Client: My target is a YchJ-like middle NTF2-like domain-containing protein from Bacteroidota, and the binder is an antibody Fv.

The target sequence: METELCRCCSGLKYVDCCKSYHQLQADAKTPEALMRSRYCAYALHLADYIVLTTHPNLRHLHQKETILAWAKANSWLKLEICAAENNIVEFKAYYLHQNSMQVHHERSTFLVYKQKWFYLDGEYF

The starting design: VH: QITLKESGPTLVKPTQTLTLTCTFSGFSYGFGNEVISWIRQPPGKALEWLASIAFFGTKHYNPSLKSRLTVTKDTSKNQVVLTMTNMDPVDTATYYCARLGRAYLKYWGQGTLVTVSS VL: DIQMTQSPSSLSTSVGDRVTITCRASQDIDTRLAWYQQKPGKAPKLLIYDASSLASGVASRFSGSGSGTDFTFTISSLQPEDVATYFCQQAYNAYQTFGQGTKLEIK

A model of the two together, with the target as the first chain:
């Protein structure tokens, strides 16, 4: 555990990367850091973290139990950040669903609310 | 491109149950905060929101119609299904499915007119 | 439920005129309001989101303002292609409530 690389593919150990965000000991300082922490949360089945980091005005649209079921149904392989600037992150998430390779390509928008970054929505490719 | 298309019967009789399908494309079911809404519009009248379903399963219904509405999804088919029971001629309307973007109804289907008459 | 009251219900004016449509929410919705344009036989098109933000590809003659309960939609100089019905819609909660609409016509 202490030597495992972070599932967000930052190249850092988990304990030095997303762990403090998942334990609510620190807030992500950039949209990219938040996106990496959310991908890692999917890979680690941390559905509460996905709900908490969704913009508060939209949070009621996401039920953690269904997020958890979906996260557990997939094998999470890789995250590739294609671009990150201002409040936008473009990424590709790689995972196996029912033994089939899937690539989720999204250009995501993040917003600040009460001095914290939150995921709002995305444009899909 | 995100696209949505409504399908189902265009004519139903009073008391019958209406079933409409929204088929969508241009997004995956992976990380979606996708919310699909059903909205109707009687000829020449205002838009009325009916129901919504989040990709992960959370549902909301117009409180005045809740007892008559059911929304479900089949993510493997990229479909959302609306069921409305006990149809009446006043339910004659164009029915739209739409997807939220930035918390607003950004992507709309072309709509399908459903006529309720004996 | 949040109720949205839109006025006027119809409006007839001349090309080049300034058009103003108002929308009142039954409670404070902050800036969580959108404006839509609907031409006959077509689905609505999002014009303004978050009360004042112009949607991508929308002409700059369209604008919105307001917060709380009172919101205004403006066309700075009416064009013939702006003949449509306009709707406001609250996005404060999940019950995506619309105003009654304003039919805009040219004299």
């Amino acid at each position: 555990m202490e030597t495992e690389l972070c599932r967000c593919c930052s190249g850092l150990k988990y304990v030095d990367c997303c762990k403090s965000y998942h334990q609510l000991q620190a807030d992500a300082k950039t949209p990219e850091a938040l996106m990496r922490s959310r991908y890692c949360a999917y890979a680690l089945h941390l559905a509460d973290y996905i709900v908490l980091t969704t913009h508060p005005n939209l949070r009621h649209l996401h039920q953690k139990e269904t997020i958890l079921a979906w996260a557990k149904a997939n094998s999470w392989l890789k995250l590739e950040i294609c671009a990150a600037e201002n409040n936008i992150v473009e990424f590709k998430a790689y995972y196996l669903h029912q033994n089939s390779m899937q690539v989720h390509h999204e250009r995501s928008t993040f917003l600040v609310y009460k001095q914290k970054w939150f995921y709002l929505d995305g444009e899909y490719f | 491109q995100i696209t949505l298309k409504e399908s189902g019967p265009t004519l139903v009789k009073p008391t019958q149950t209406l079933t409409l399908t929204c088929t969508f494309s241009g997004f995956s079911y992976g990380f979606g905060n996708e919310v699909i809404s059903w909205i109707r519009q009687p000829p020449g009248k205002a838009l009325e929101w009916l129901a919504s379903i989040a990709f992960f399963g959370t549902k909301h219904y117009n409180p005045s119609l809740k007892s008559r509405l059911t929304v479900t999804k089949d993510t493997s088919k990229n479909q959302v299904v609306l069921t409305m029971t006990n149809m009446d001629p006043v339910d004659t309307a164009t029915y739209y499915c739409a997807r939220l973007g930035r918390a607003y109804l950004k992507y709309w289907g072309q709509g399908t007119l459903v006529t309720v008459s004996s | 439920d949040i109720q949205m009251t839109q006025s006027p219900s119809s409006l007839s004016t001349s090309v080049g005129d300034r058009v103003t449509i108002t929308c009142r929410a039954s409670q404070d919705i902050d800036t969580r309001l959108a404006w839509y344009q609907q031409k006959p036989g077509k689905a609505p098109k999002l014009l303004i989101y978050d009360a004042s933000s112009l949607a991508s590809g929308v002409a700059s003659r369209f604008s919105g303002s307001g917060s709380g309960t009172d919101f205004t939609f403006t066309i700075s100089s009416l064009q013939p292609e702006d003949v449509a019905t306009y709707f406001c819609q609250q996005a404060y909660n999940a019950y995506q409530t619309f105003g009654q609409g304003t039919k805009l016509e040219i004299k």

Where does the antibody sit?

Consultant: It spans helices, strands and loops, mostly using its heavy chain. With each chain numbered sequentially, heavy F31 in CDR-H1 lies among target Y42, W76, F91, A93 and H104. CDR-H2 covers target residues from L61 to W70, while CDR-H3 reaches target L58, L120 and D121. All structures and outcomes here are computed predictions, with no experimental confirmation.

Client: What happens with light R32I, in CDR-L1?

Consultant: The mutant scores below the starting design. The arginine rests against target N57, a polar loop residue that a shorter, purely hydrophobic side chain may suit less well. The mutant's placement is too uncertain to describe new contacts, and the start remains the working design.

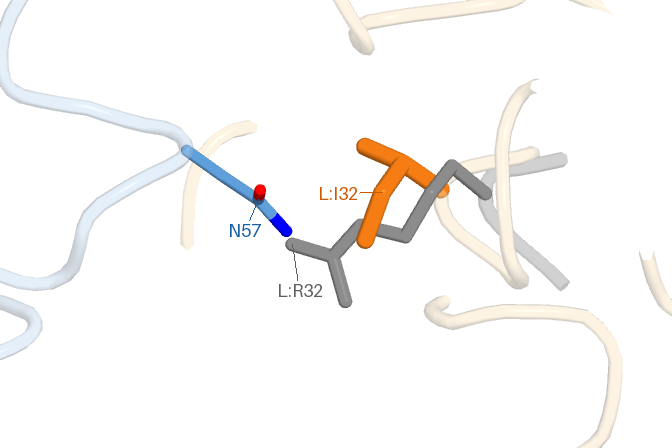
Light R32I beside target N57, with the old side chain gray, the new one orange and target residues blue. These views use one predicted model apiece and draw its polar contacts as dashes; some don't hold up in repeat predictions, and the text doesn't count them.

Client: And heavy T58V, in CDR-H2?

Consultant: Predicted affinity falls. The threonine lies against target Q63 and hydrogen-bonds to its backbone. Valine has nearly the same shape but no hydroxyl, so losing that bond is a plausible cause, although there is no dependable pose to check.

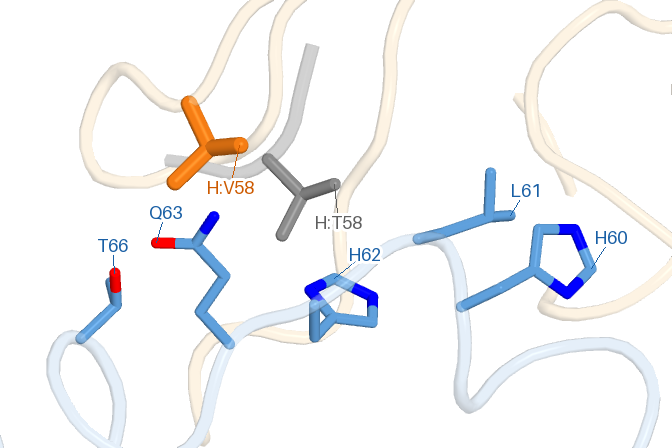
Heavy T58V with target H60, L61, H62, Q63 and T66.

Client: How does light N93L, in CDR-L3, fare?

Consultant: It is predicted to bind far worse. The asparagine only grazes target H60, and the leucine mutant cannot be placed reliably. The contacts do not explain so large a drop.

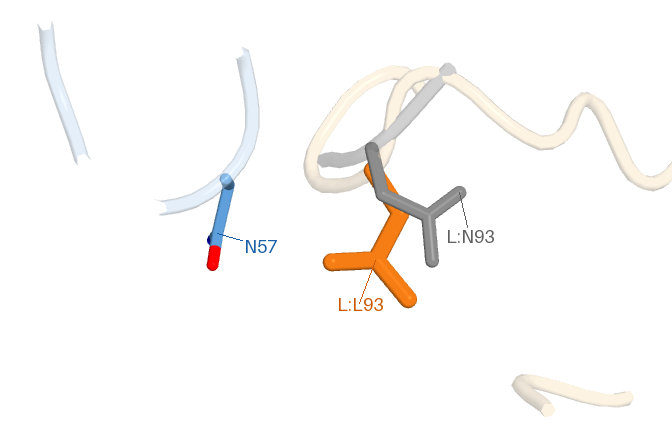
Light N93L with target N57, the old binder laid onto the new pose.

Client: What about heavy G101D, in CDR-H3?

Consultant: The modelled interface deteriorates. The glycine just reaches target D121, so an aspartate would put one negative charge near another. Repulsion is a reasonable inference, though the mutant's own geometry is unresolved.

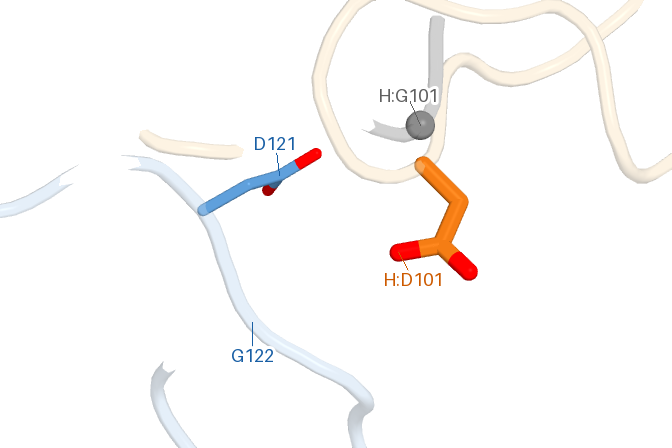
Heavy G101D with target D121 and G122.

Client: What does heavy H60W do in CDR-H2?

Consultant: That edit is predicted to be damaging. The binder's histidine sits against target L61. Tryptophan offers more hydrophobic surface, but its larger ring system may not fit there; without a trustworthy pose, that remains conjecture.

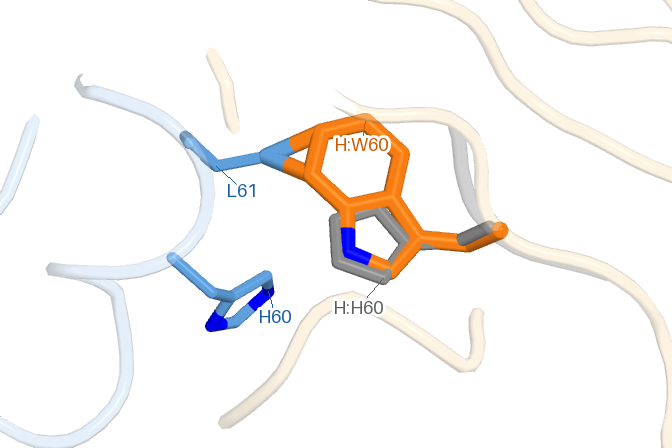
Heavy H60W with target H60 and L61, the old binder laid onto the new pose.

Client: Back at the CDR-H2 threonine, how about heavy T58P?

Consultant: It scores below the working design, which is still the start. Like valine, proline lacks the hydroxyl that can bond to the backbone of target Q63, and it also constrains the loop. Its contacts are uncertain, but both substitutions suggest that the threonine's polar group matters.

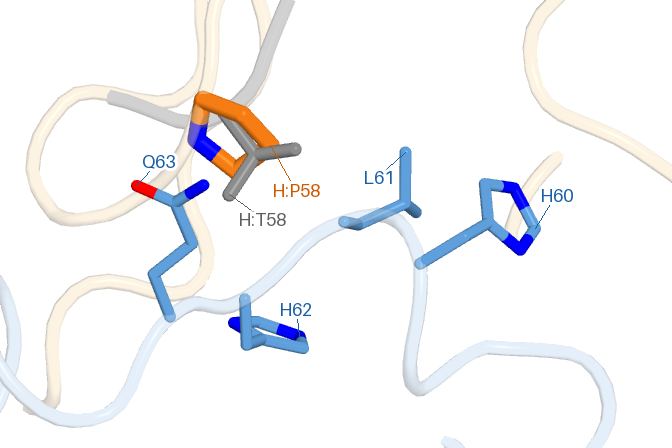
Heavy T58P with target H60, L61, H62 and Q63.

Client: What comes of heavy E34M, in CDR-H1?

Consultant: Predicted affinity rises sharply, and this mutant becomes the working design. The glutamate hydrogen-bonds to target Y124 and packs against it, whereas the methionine only brushes it in this model. Elsewhere, heavy F31 gains contact with target Y95, and heavy L100 with target L61.

The local contacts alone do not account for the result. Perhaps removing a charge from a partly buried spot lowers the cost of shedding water and lets the neighbouring loops settle better. A hydrogen bond does not by itself show that a residue suits its position.

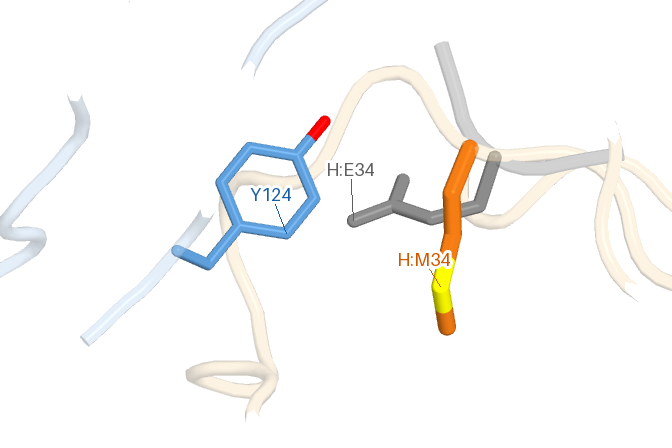
Heavy E34M beside target Y124.

Client: On that background, what about heavy G101K?

Consultant: The modelled interface improves, so the edit is carried forward with heavy E34M. Where glycine scarcely meets target D121, lysine forms a salt bridge with it. Neighbouring heavy R102 also gains packing and a salt bridge there, although heavy R99 loses its hydrogen bond to the target G122 backbone and heavy A103 loses contact with target L58. Taken with the aspartate mutant, this suggests that the acidic patch prefers a positive partner.

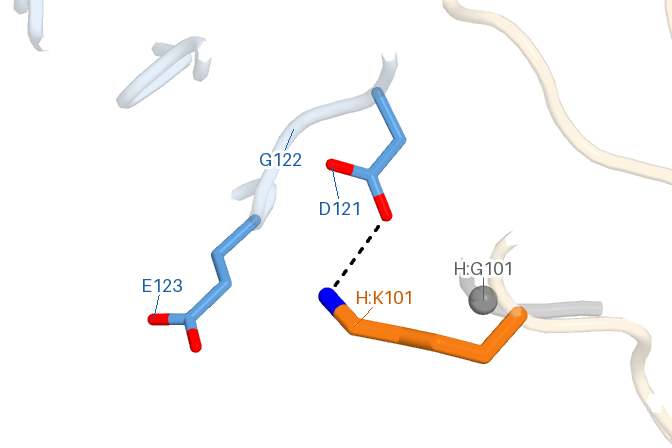
Heavy G101K with target D121, G122 and E123.

Client: And light A94P, in CDR-L3?

Consultant: It is predicted to be tolerated, scoring about level with the working design. Proline fits against target H60, which alanine only skims, but the closer contact brings no evident benefit. Alanine stays.

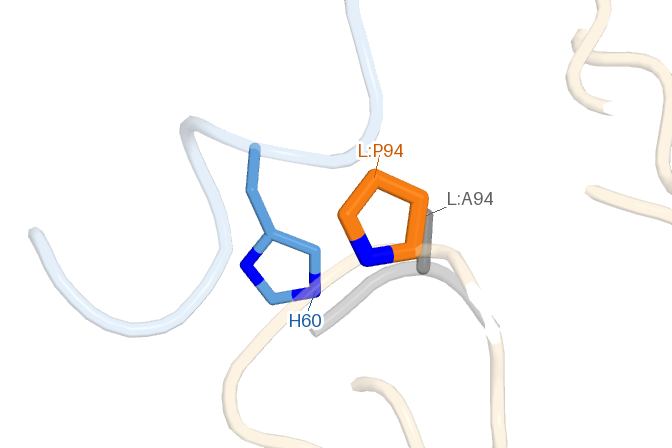
Light A94P beside target H60.

Client: How does heavy A54D, in CDR-H2, compare?

Consultant: It is predicted to bind far better and joins the working design. The alanine makes only glancing contact with target L61 and H62, while the aspartate packs against H62 and hydrogen-bonds to it. A carboxylate is a good acceptor for a histidine ring NH, which may explain much of the gain.

The surroundings shift too. Heavy S28 gains a backbone-to-backbone hydrogen bond with target Y124, and heavy K101 now packs against target D121. Heavy N33 gives up its hydrogen bond to target H62, and heavy R102 loses its packing and salt bridge with D121.

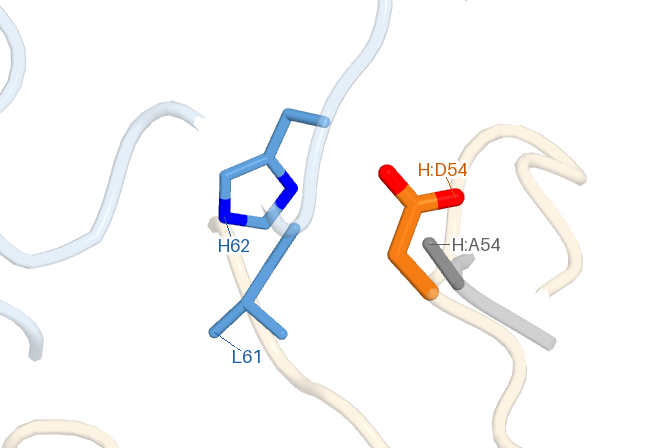
Heavy A54D with target L61 and H62.

Client: What is the effect of heavy F31L, in CDR-H1?

Consultant: Predicted affinity falls. In the working design, the phenylalanine nestles among target Y42, W70, W76, A93, Y95 and H104, with a backbone hydrogen bond to H104. Leucine keeps that bond and still meets Y42, W76 and H104, but no longer packs against W70, A93 or Y95. It probably underfills this largely aromatic pocket.

Heavy R102 regains its salt bridge to target D121, but heavy S28 loses its bond to target Y124, and heavy K101 loses a salt bridge to target E123.

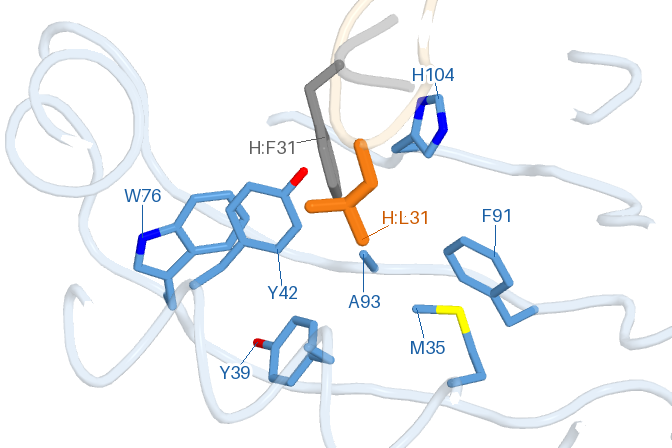
Heavy F31L with target M35, Y39, Y42, W76, F91, A93 and H104.

Client: And next door, heavy G32P?

Consultant: This mutant scores below the working design. The glycine lies lightly against target H104, E106, Y119 and Y124. Proline packs against Y119, and heavy R102 again pairs with target D121, but heavy S28 loses its hydrogen bonds to target Y124 and F125, and heavy F31 loses contact with target Y95. The loop may need glycine's small size or backbone freedom to seat its neighbours.

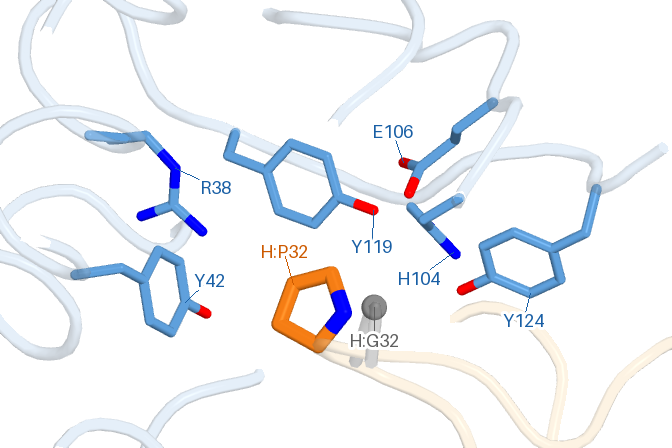
Heavy G32P with target R38, Y42, H104, E106, Y119 and Y124.

Client: What about heavy R102K, in CDR-H3?

Consultant: Predicted affinity is essentially unchanged, and the arginine is kept. Either residue lies along target L120 and hydrogen-bonds through its own backbone to target D121, so neither contact seems to need arginine's particular charged tip. Heavy K101 picks up a hydrogen bond to the target G122 backbone, with no clear overall effect.

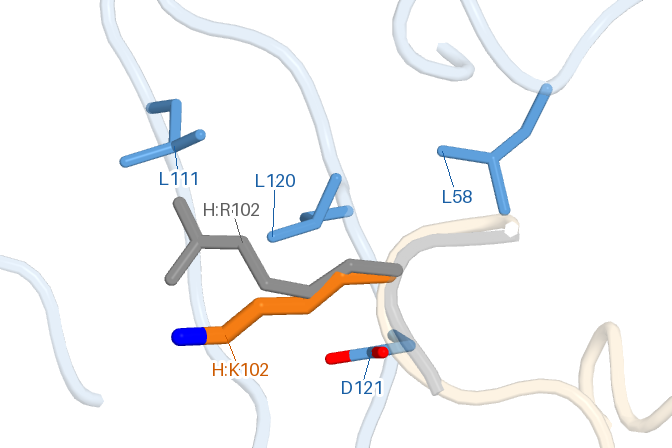
Heavy R102K with target L58, L111, L120 and D121.

Client: How does heavy F31Y do?

Consultant: It scores about the same as the working design, which retains phenylalanine. Tyrosine reproduces the packing against target Y42, W70, W76, A93, Y95 and H104, along with the backbone hydrogen bond. Heavy R102 gains a salt bridge to target D121 as heavy K101 loses its bridge to target E123. The pocket appears to accept the added hydroxyl without rewarding it.

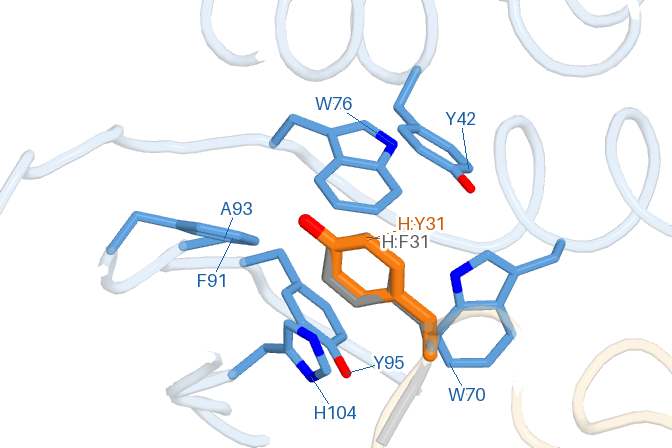
Heavy F31Y with target Y42, W70, W76, F91, A93, Y95 and H104.

Client: And heavy F31D?

Consultant: The modelled interface deteriorates, so the edit is dropped. Aspartate loses the ring's packing and makes only faint contact with target H104 and Y124. Other parts of CDR-H1 loosen as well: heavy S28 loses its hydrogen bond to target F125, heavy N33 its bond to Y124, and heavy M34 its packing against Y124. A salt bridge from heavy R102 to target D121 does not make up for this. A small, charged side chain is probably a poor match for an aromatic pocket.

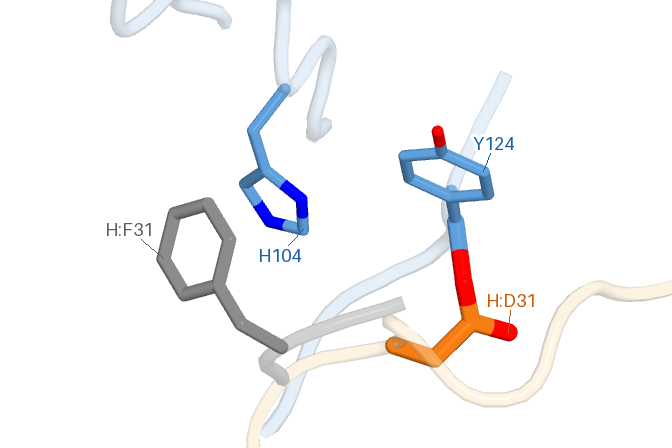
Heavy F31D with target H104 and Y124, the old binder laid onto the new pose.

Client: Which design ranks highest overall?

Consultant: The one carrying heavy E34M/A54D/G101K, with the light chain unchanged. It is predicted to bind far better than the start, and its interface is modelled with confidence.

Its sequence: VH: QITLKESGPTLVKPTQTLTLTCTFSGFSYGFGNMVISWIRQPPGKALEWLASIDFFGTKHYNPSLKSRLTVTKDTSKNQVVLTMTNMDPVDTATYYCARLKRAYLKYWGQGTLVTVSS VL: DIQMTQSPSSLSTSVGDRVTITCRASQDIDTRLAWYQQKPGKAPKLLIYDASSLASGVASRFSGSGSGTDFTFTISSLQPEDVATYFCQQAYNAYQTFGQGTKLEIK

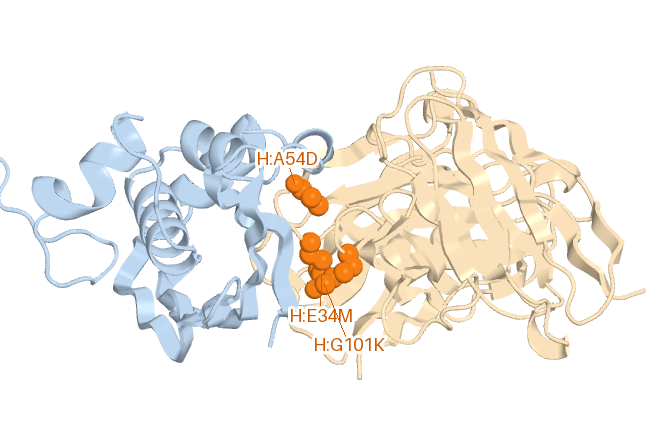
The whole final complex, with the target pale blue, the binder pale orange and the heavy E34M/A54D/G101K side chains as orange spheres.

Client: So what does this target want from a binder?

Consultant: The predictions favor an interface carried by the heavy chain. In CDR-H1, that means phenylalanine or tyrosine at heavy 31 to fill the aromatic pocket, glycine at heavy 32, and uncharged methionine over glutamate at heavy 34, beside target Y124. In CDR-H2, they favor aspartate at heavy 54 to partner target H62 and threonine at heavy 58 to bond with the target Q63 backbone. Heavy F55 and F56 pack around target W70, though no mutant tests them. In CDR-H3, they favor lysine at heavy 101, facing target D121 and E123, and either arginine or lysine at heavy 102, along target L120.

They argue against leucine or aspartate at heavy 31, proline at heavy 32, losing the hydroxyl at heavy 58, tryptophan at heavy 60 and a negative charge at heavy 101. They also favor keeping light R32 and N93, modest as their contacts look.